The target is a DUF4385 domain-containing protein from Dyadobacter.

Target sequence: MSSSLKKRMADKPSYLDFNNQAYEWKPDIDYKKQPELYRVGKGEQGVLICEPYKSEIGTHWRFKTKAIAEESSNKISELFLAYMDQHDFVGADMARKYLQMGFTRARRYANYKGGKKYDKDNDYALLKKGSGQQEKAEAAAVFYSKWKQAESNIEYAQMKKDWKARLG

Starting binder sequence: SELEVEVLEDLIAAFPQYFFEEDTVDEAIEKMLKVIDKAIKEEPEAAEVLKNLKKRLKEASNSSKEDNEFNYADNIIKTAKSVIDEV

Predicted complex (target, then binder):
Amino acid sequence: MSSSLKKRMADKPSYLDFNNQAYEWKPDIDYKKQPELYRVGKGEQGVLICEPYKSEIGTHWRFKTKAIAEESSNKISELFLAYMDQHDFVGADMARKYLQMGFTRARRYANYKGGKKYDKDNDYALLKKGSGQQEKAEAAAVFYSKWKQAESNIEYAQMKKDWKARLG
Amino acid sequence: SELEVEVLEDLIAAFPQYFFEEDTVDEAIEKMLKVIDKAIKEEPEAAEVLKNLKKRLKEASNSSKEDNEFNYADNIIKTAKSVIDEV
């Protein structure tokens, strides 16, 4: 191992704000085969990493219009329930995360023009609320309803509590 | 080289965090491009592959920005992984 590579593995690169070697999410893990490596509290970034669920769920994640959001959230909710029927907590929790992220992303576009909450050209001043697109507000409401439906599932909530206590 | 692959892998691993933190995919890509510029200066042994990555990400962004947000972000990740495979 070269001296430069050995030093790099020991220290975080100065141009990054995290240490990839210590990062919990690994793109080469099959979380269906090794579900014990999944962590509930480290989940939001996982929507782009956590395979096979990213590939199974993410391709359905859309919120351009209310109608598209309804089709998307219905499909993701169907996947959530199917994962629950299979006793696949990781899949169910990933589907729930996609519903939550559908709400937060669509809501941001609805509240702020172009989805930007802060004006980076004006010292990150908060942009005026209501400058966004009303269609995105309707899409956000659709995802919110399905997200809360998933959160209220009694079996899911118990599995989540047990998972966090046992594994994190 | 091993160093080139490690630099690219660290950069790719950061993109999901930028996607989560930034308001838009466009802004997440802008942050990644700025980080790549710093990496070019600090990793001279990887500068050529980093310049190639920067070019490929700009091309992927231009072709993907009208797509839905998931496909857009996923195409950025796939493009970066493709650059690694070429090394």

Every structure and binding outcome here is a computed prediction, with no experiment behind it.

## Variant 1: position 73

The binder's Ala73, in its fourth helix, rests against the target's Leu48. Could Ala73Gly give the binder a tighter predicted hold?

Result: No, a far looser one. The complex can no longer be modelled with confidence. Glycine removes the methyl group that meets Leu48 and tends to destabilize helices, and either effect could be responsible.

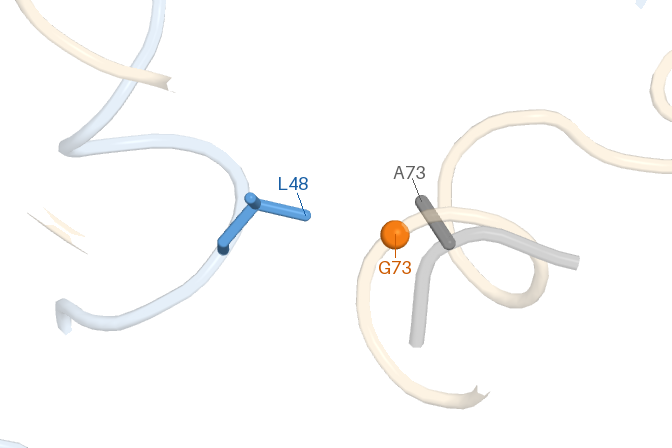
Ala73Gly beside target Leu48, with the old side chain in gray, the new one in orange and target residues in blue. The close-ups each come from a single predicted structure, whose polar contacts are dashed; the text counts only contacts that most of the models share.

## Variant 2: position 14

Ala14, in the binder's first helix, lies against the target's Phe18. Is Ala14Glu likely to harm predicted binding?

Result: Yes, severely. No reliable binding arrangement emerges. A longer, charged side chain probably fits poorly where a methyl group meets an aromatic ring.

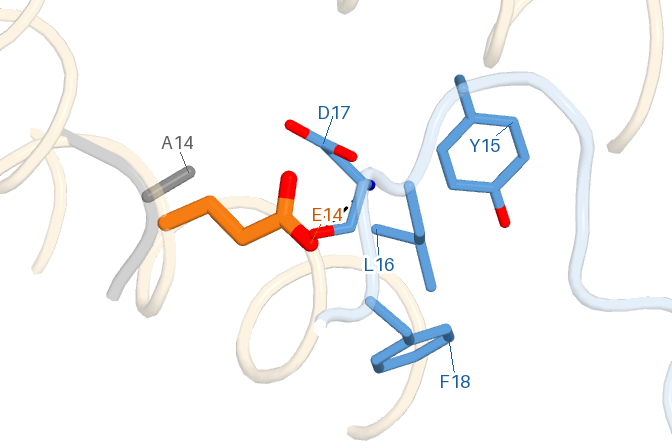
Ala14Glu with target Tyr15, Leu16, Asp17 and Phe18.

## Variant 3: position 70

From the binder's fourth helix, Phe70 touches the target's Leu48, Lys54, Gly58, Thr59, Trp61 and Tyr98. Can you tell whether Phe70Pro improves the predicted affinity?

Result: No, it drops sharply, and the binder's placement becomes uncertain. The phenyl ring seems to fill a pocket that proline cannot, and proline may also distort the helix.

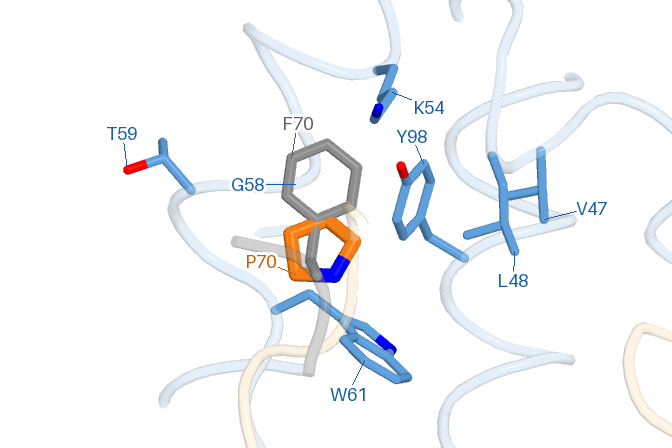
Phe70Pro among target Leu48, Lys54, Gly58, Thr59, Trp61 and Tyr98.

## Variant 4: position 16

Pro16, in the binder's first helix, sits against the target's Leu48 and Ile49. Does Pro16Arg weaken or strengthen the modelled association?

Result: It weakens it. Arginine still touches both residues, so the contacts alone do not explain the loss. This hydrophobic patch may prefer a compact, nonpolar ring to a long, charged chain.

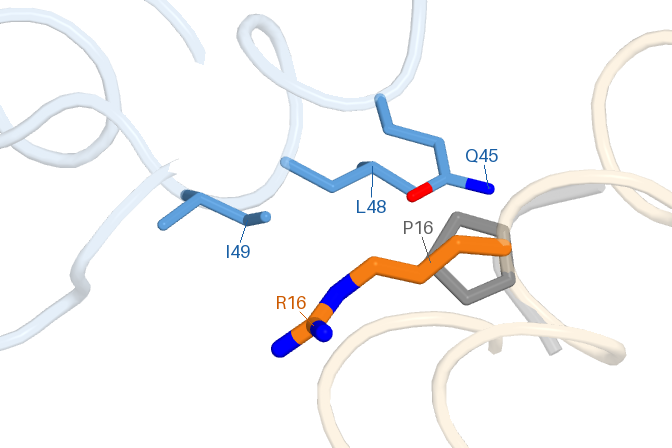
Pro16Arg near target Gln45, Leu48 and Ile49.

## Variant 5: position 24

Thr24, in a binder loop, meets the target's Gly115. What does Thr24Gln do to the predicted affinity?

Result: It lowers it greatly, leaving no trustworthy model of the complex. Glycine lets a partner come close to the target's backbone, and that approach may suit short threonine better than glutamine.

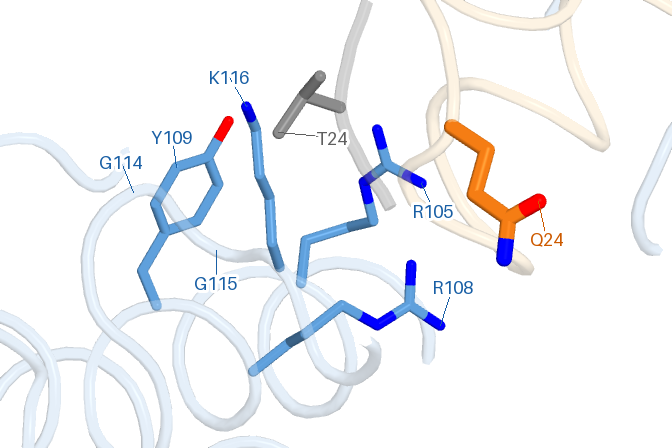
Thr24Gln, laid onto the earlier design's pose, near target Arg108, Tyr109, Gly115 and Lys116.

## Variant 6: position 70

The current lead is still the starting binder, with Phe70 seated among target residues including Leu48, Trp61 and Tyr98. Suppose Phe70Thr were present. Would the binder be expected to bind more poorly?

Result: Yes, much more poorly, with no convincing placement on the target. Threonine disturbs a backbone less than proline does, so the missing ring is the likeliest common cause.

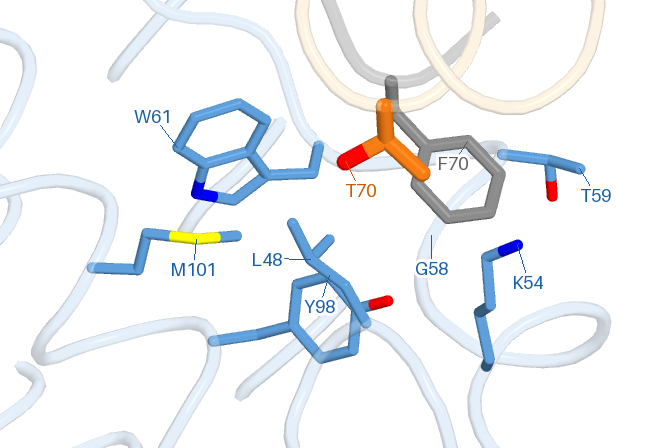
Phe70Thr among target Leu48, Lys54, Trp61, Tyr98 and Met101.

## Variant 7: position 20

Phe20, at the end of the binder's first helix, lies against the target's Glu44 and Gln45. Could Phe20His tighten the predicted hold?

Result: No, the hold is far looser, and the modelled complex is unreliable. Although both target residues are polar, phenylalanine probably covers their nonpolar portions better than the smaller, more polar histidine.

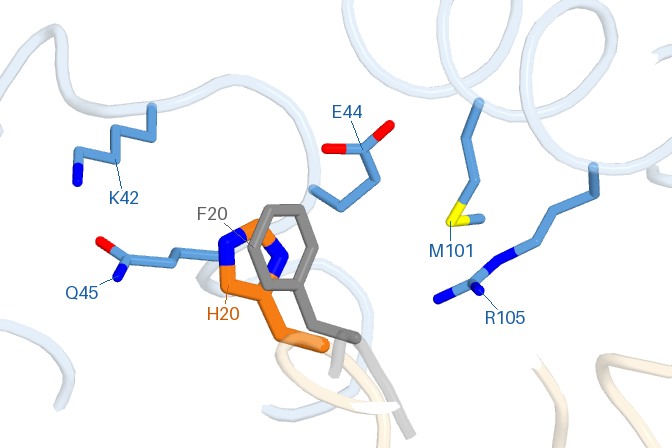
Phe20His near target Lys42, Glu44, Gln45, Met101 and Arg105.

## Variant 8: position 18

Tyr18, in the binder's first helix, only grazes the target's Leu16. Is Tyr18Leu likely to harm predicted binding?

Result: Yes, badly. No dependable binding mode remains. So light a contact does not account for this; tyrosine may instead support the binder's own fold.

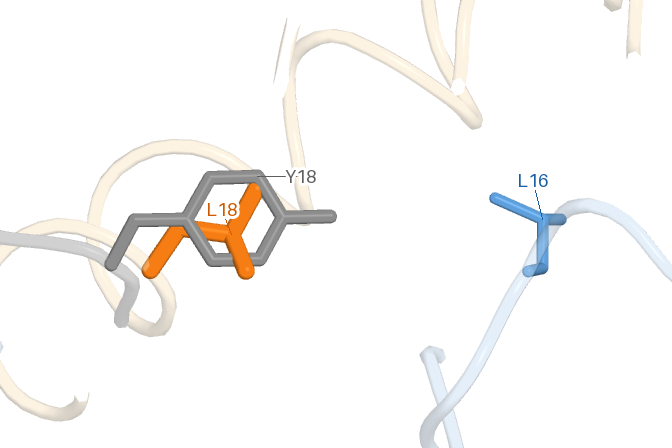
Tyr18Leu beside target Leu16.

## Variant 9: position 16

The current lead retains Pro16 against the target's Leu48 and Ile49. Would you say Pro16Trp improves the predicted affinity?

Result: No, it falls steeply, and the binder cannot be positioned confidently. Tryptophan is hydrophobic but bulky. Taken with arginine, this suggests that the site needs proline's small size or its backbone shape.

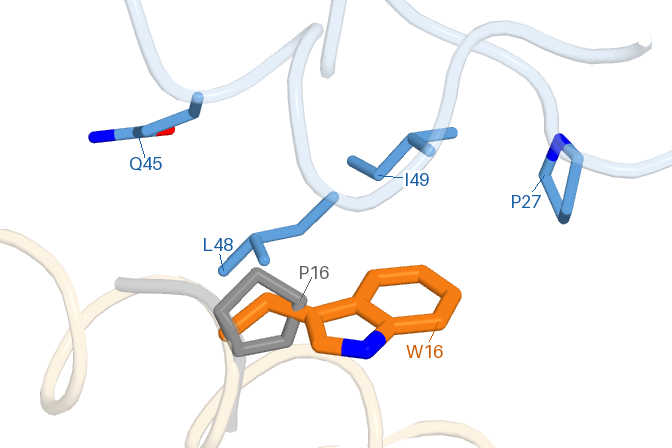
Pro16Trp near target Pro27, Gln45, Leu48 and Ile49.

## Variant 10: position 3

Leu3, early in the binder's first helix, brushes the target's Ser4, Leu5 and Arg8. Does Leu3Glu weaken or strengthen the modelled association?

Result: It does neither, and the change is not kept. Glutamate makes no lasting contact, even with Arg8 nearby. This edge position probably contributes little.

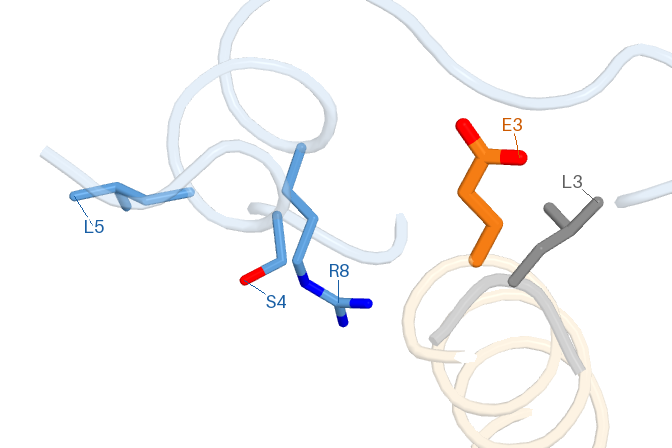
Leu3Glu near target Ser4, Leu5 and Arg8.

## Variant 11: position 6

Glu6, in the binder's first helix, touches the target's Leu5 and hydrogen-bonds to its Gln21. What does Glu6Phe do to the predicted affinity?

Result: It raises it, and this variant becomes the current lead. Phenylalanine gives up the hydrogen bond but lies against Leu5, Arg8 and Met9 on a target helix. Elsewhere, binder Leu3 settles against target Ser4, and binder Glu69 against target Trp61. Covering the largely nonpolar patch around Leu5 and Met9 probably outweighs the lost bond.

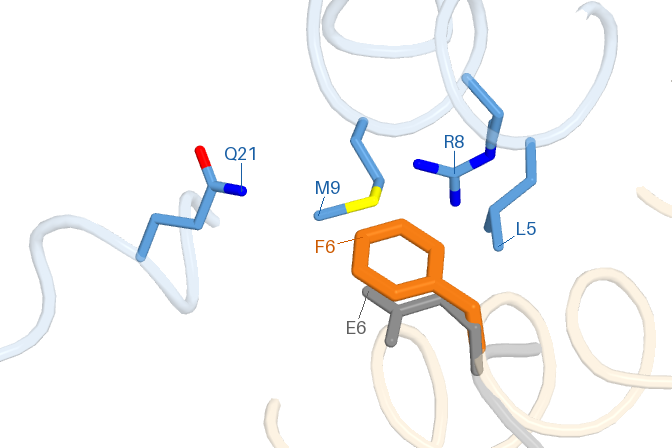
Glu6Phe with target Leu5, Arg8, Met9 and Gln21.

## Variant 12: position 70

In the current lead, which now carries Glu6Phe, Phe70 still occupies the pocket lined by the target's Leu48, Trp61 and Tyr98. Suppose Phe70Trp were added. Would predicted binding be poorer?

Result: Yes, poorer. Tryptophan keeps the same partners, but other contacts shift. Binder Phe20 gains target Leu48 and Met101, and binder Asp23 hydrogen-bonds to the backbone of target Tyr118. Meanwhile, binder Phe19 loses its packing against target Met101 and Arg105, and binder Leu11 leaves target Tyr15. The larger ring may nudge the binder out of its best fit.

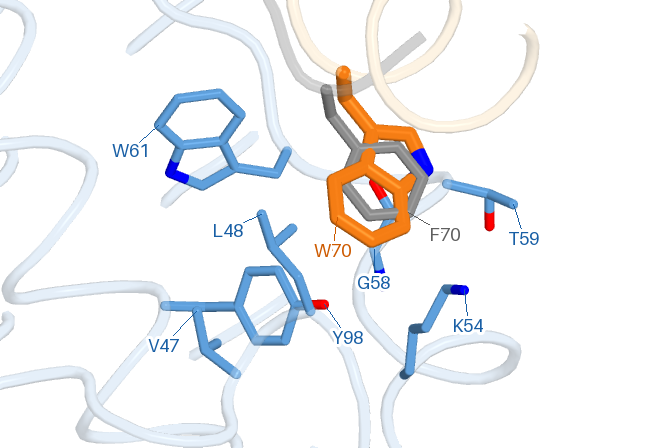
Phe70Trp among target Leu48, Lys54, Gly58, Thr59, Trp61 and Tyr98.

## Variant 13: position 11

Leu11, in the binder's first helix, presses against the target's Tyr15. Could Leu11Gln give a tighter predicted hold?

Result: No, a much looser one, without a credible model of the complex. Leucine helps form a cradle around Tyr15, together with binder Val35, Lys38 and Ala39. A polar amide probably spoils that cradle or the binder's core.

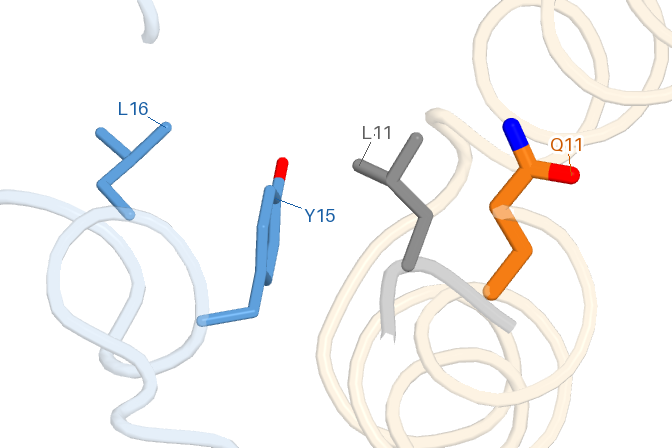
Leu11Gln beside target Tyr15 and Leu16.

## Variant 14: position 42

Glu42, in the binder's second helix, hydrogen-bonds to the target's Ser14 and touches its Tyr15. Is Glu42Val likely to harm predicted binding?

Result: Yes, it is likely harmful. Valine keeps the Tyr15 contact but cannot make the hydrogen bond, a plausible cause of the decline. Binder Phe19 gains target Trp61, but binder Asp10 loses its salt bridge to target Arg8, and binder Leu3 slips from target Ser4 and Arg8.

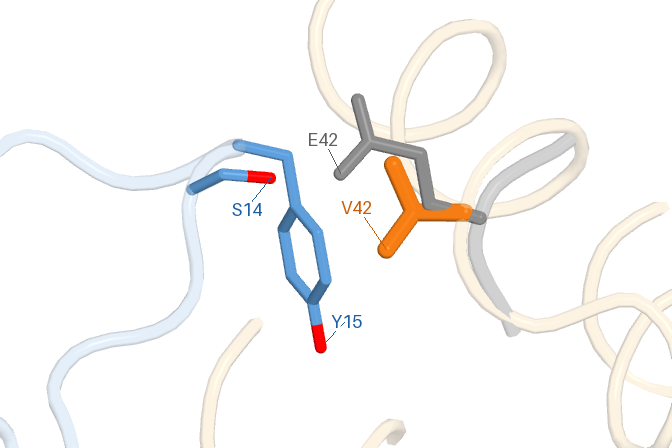
Glu42Val beside target Ser14 and Tyr15.

## Variant 15: position 31

Lys31, in the binder's second helix, hardly reaches the target's Asp17. Can you tell whether Lys31Arg improves the predicted affinity?

Result: Yes, it improves, and the change is kept. Arginine forms a salt bridge with Asp17. The charge is unchanged, so its longer reach and broad guanidinium group probably make the difference.

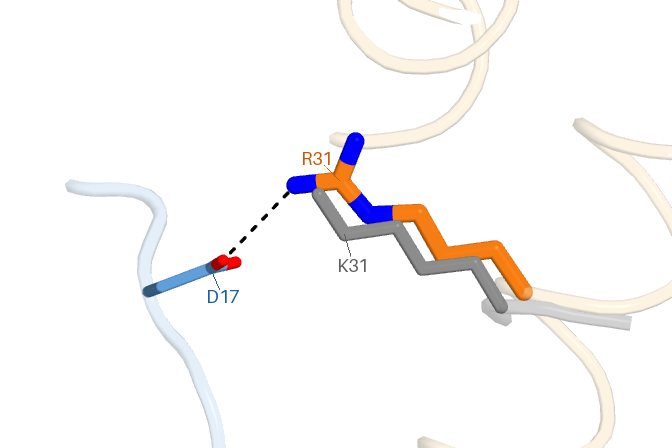
Lys31Arg beside target Asp17.

## What the target wants

The best design carries Glu6Phe + Lys31Arg and is predicted to bind far better than the starting binder, in a confidently modelled complex.

Final binder sequence: SELEVFVLEDLIAAFPQYFFEEDTVDEAIERMLKVIDKAIKEEPEAAEVLKNLKKRLKEASNSSKEDNEFNYADNIIKTAKSVIDEV

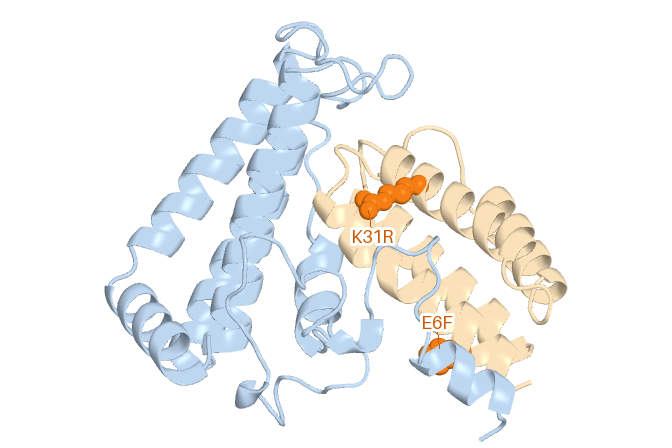
The whole final complex, with the target in pale blue, the binder in pale orange and the changed side chains, Phe6 and Arg31, as orange spheres.

Around the target's Leu48, the predictions favor closely fitted nonpolar groups: binder Phe70 in the pocket by Trp61 and Tyr98, with compact Pro16 and Ala73 alongside. Elsewhere they favor binder Ala14 against target Phe18, Leu11 against Tyr15, Phe20 over Glu44 and Gln45, and Phe6 over Leu5 and Met9.

Polar groups are favored where they reach a partner, as binder Arg31 does with target Asp17 and binder Glu42 with target Ser14. Salt bridges from binder Asp10, Asp23, Glu43, Glu69 and Asp74 to the target's arginines and Lys54 appear in both starting and final models, though no variant tests them.

The predictions argue against enlarging binder positions 14, 16 and 24, shrinking or enlarging Phe70, putting glycine at 73, or making 11 or 20 more polar. A light contact is no guarantee of freedom: binder Leu3 tolerates glutamate, but Tyr18 does not tolerate leucine.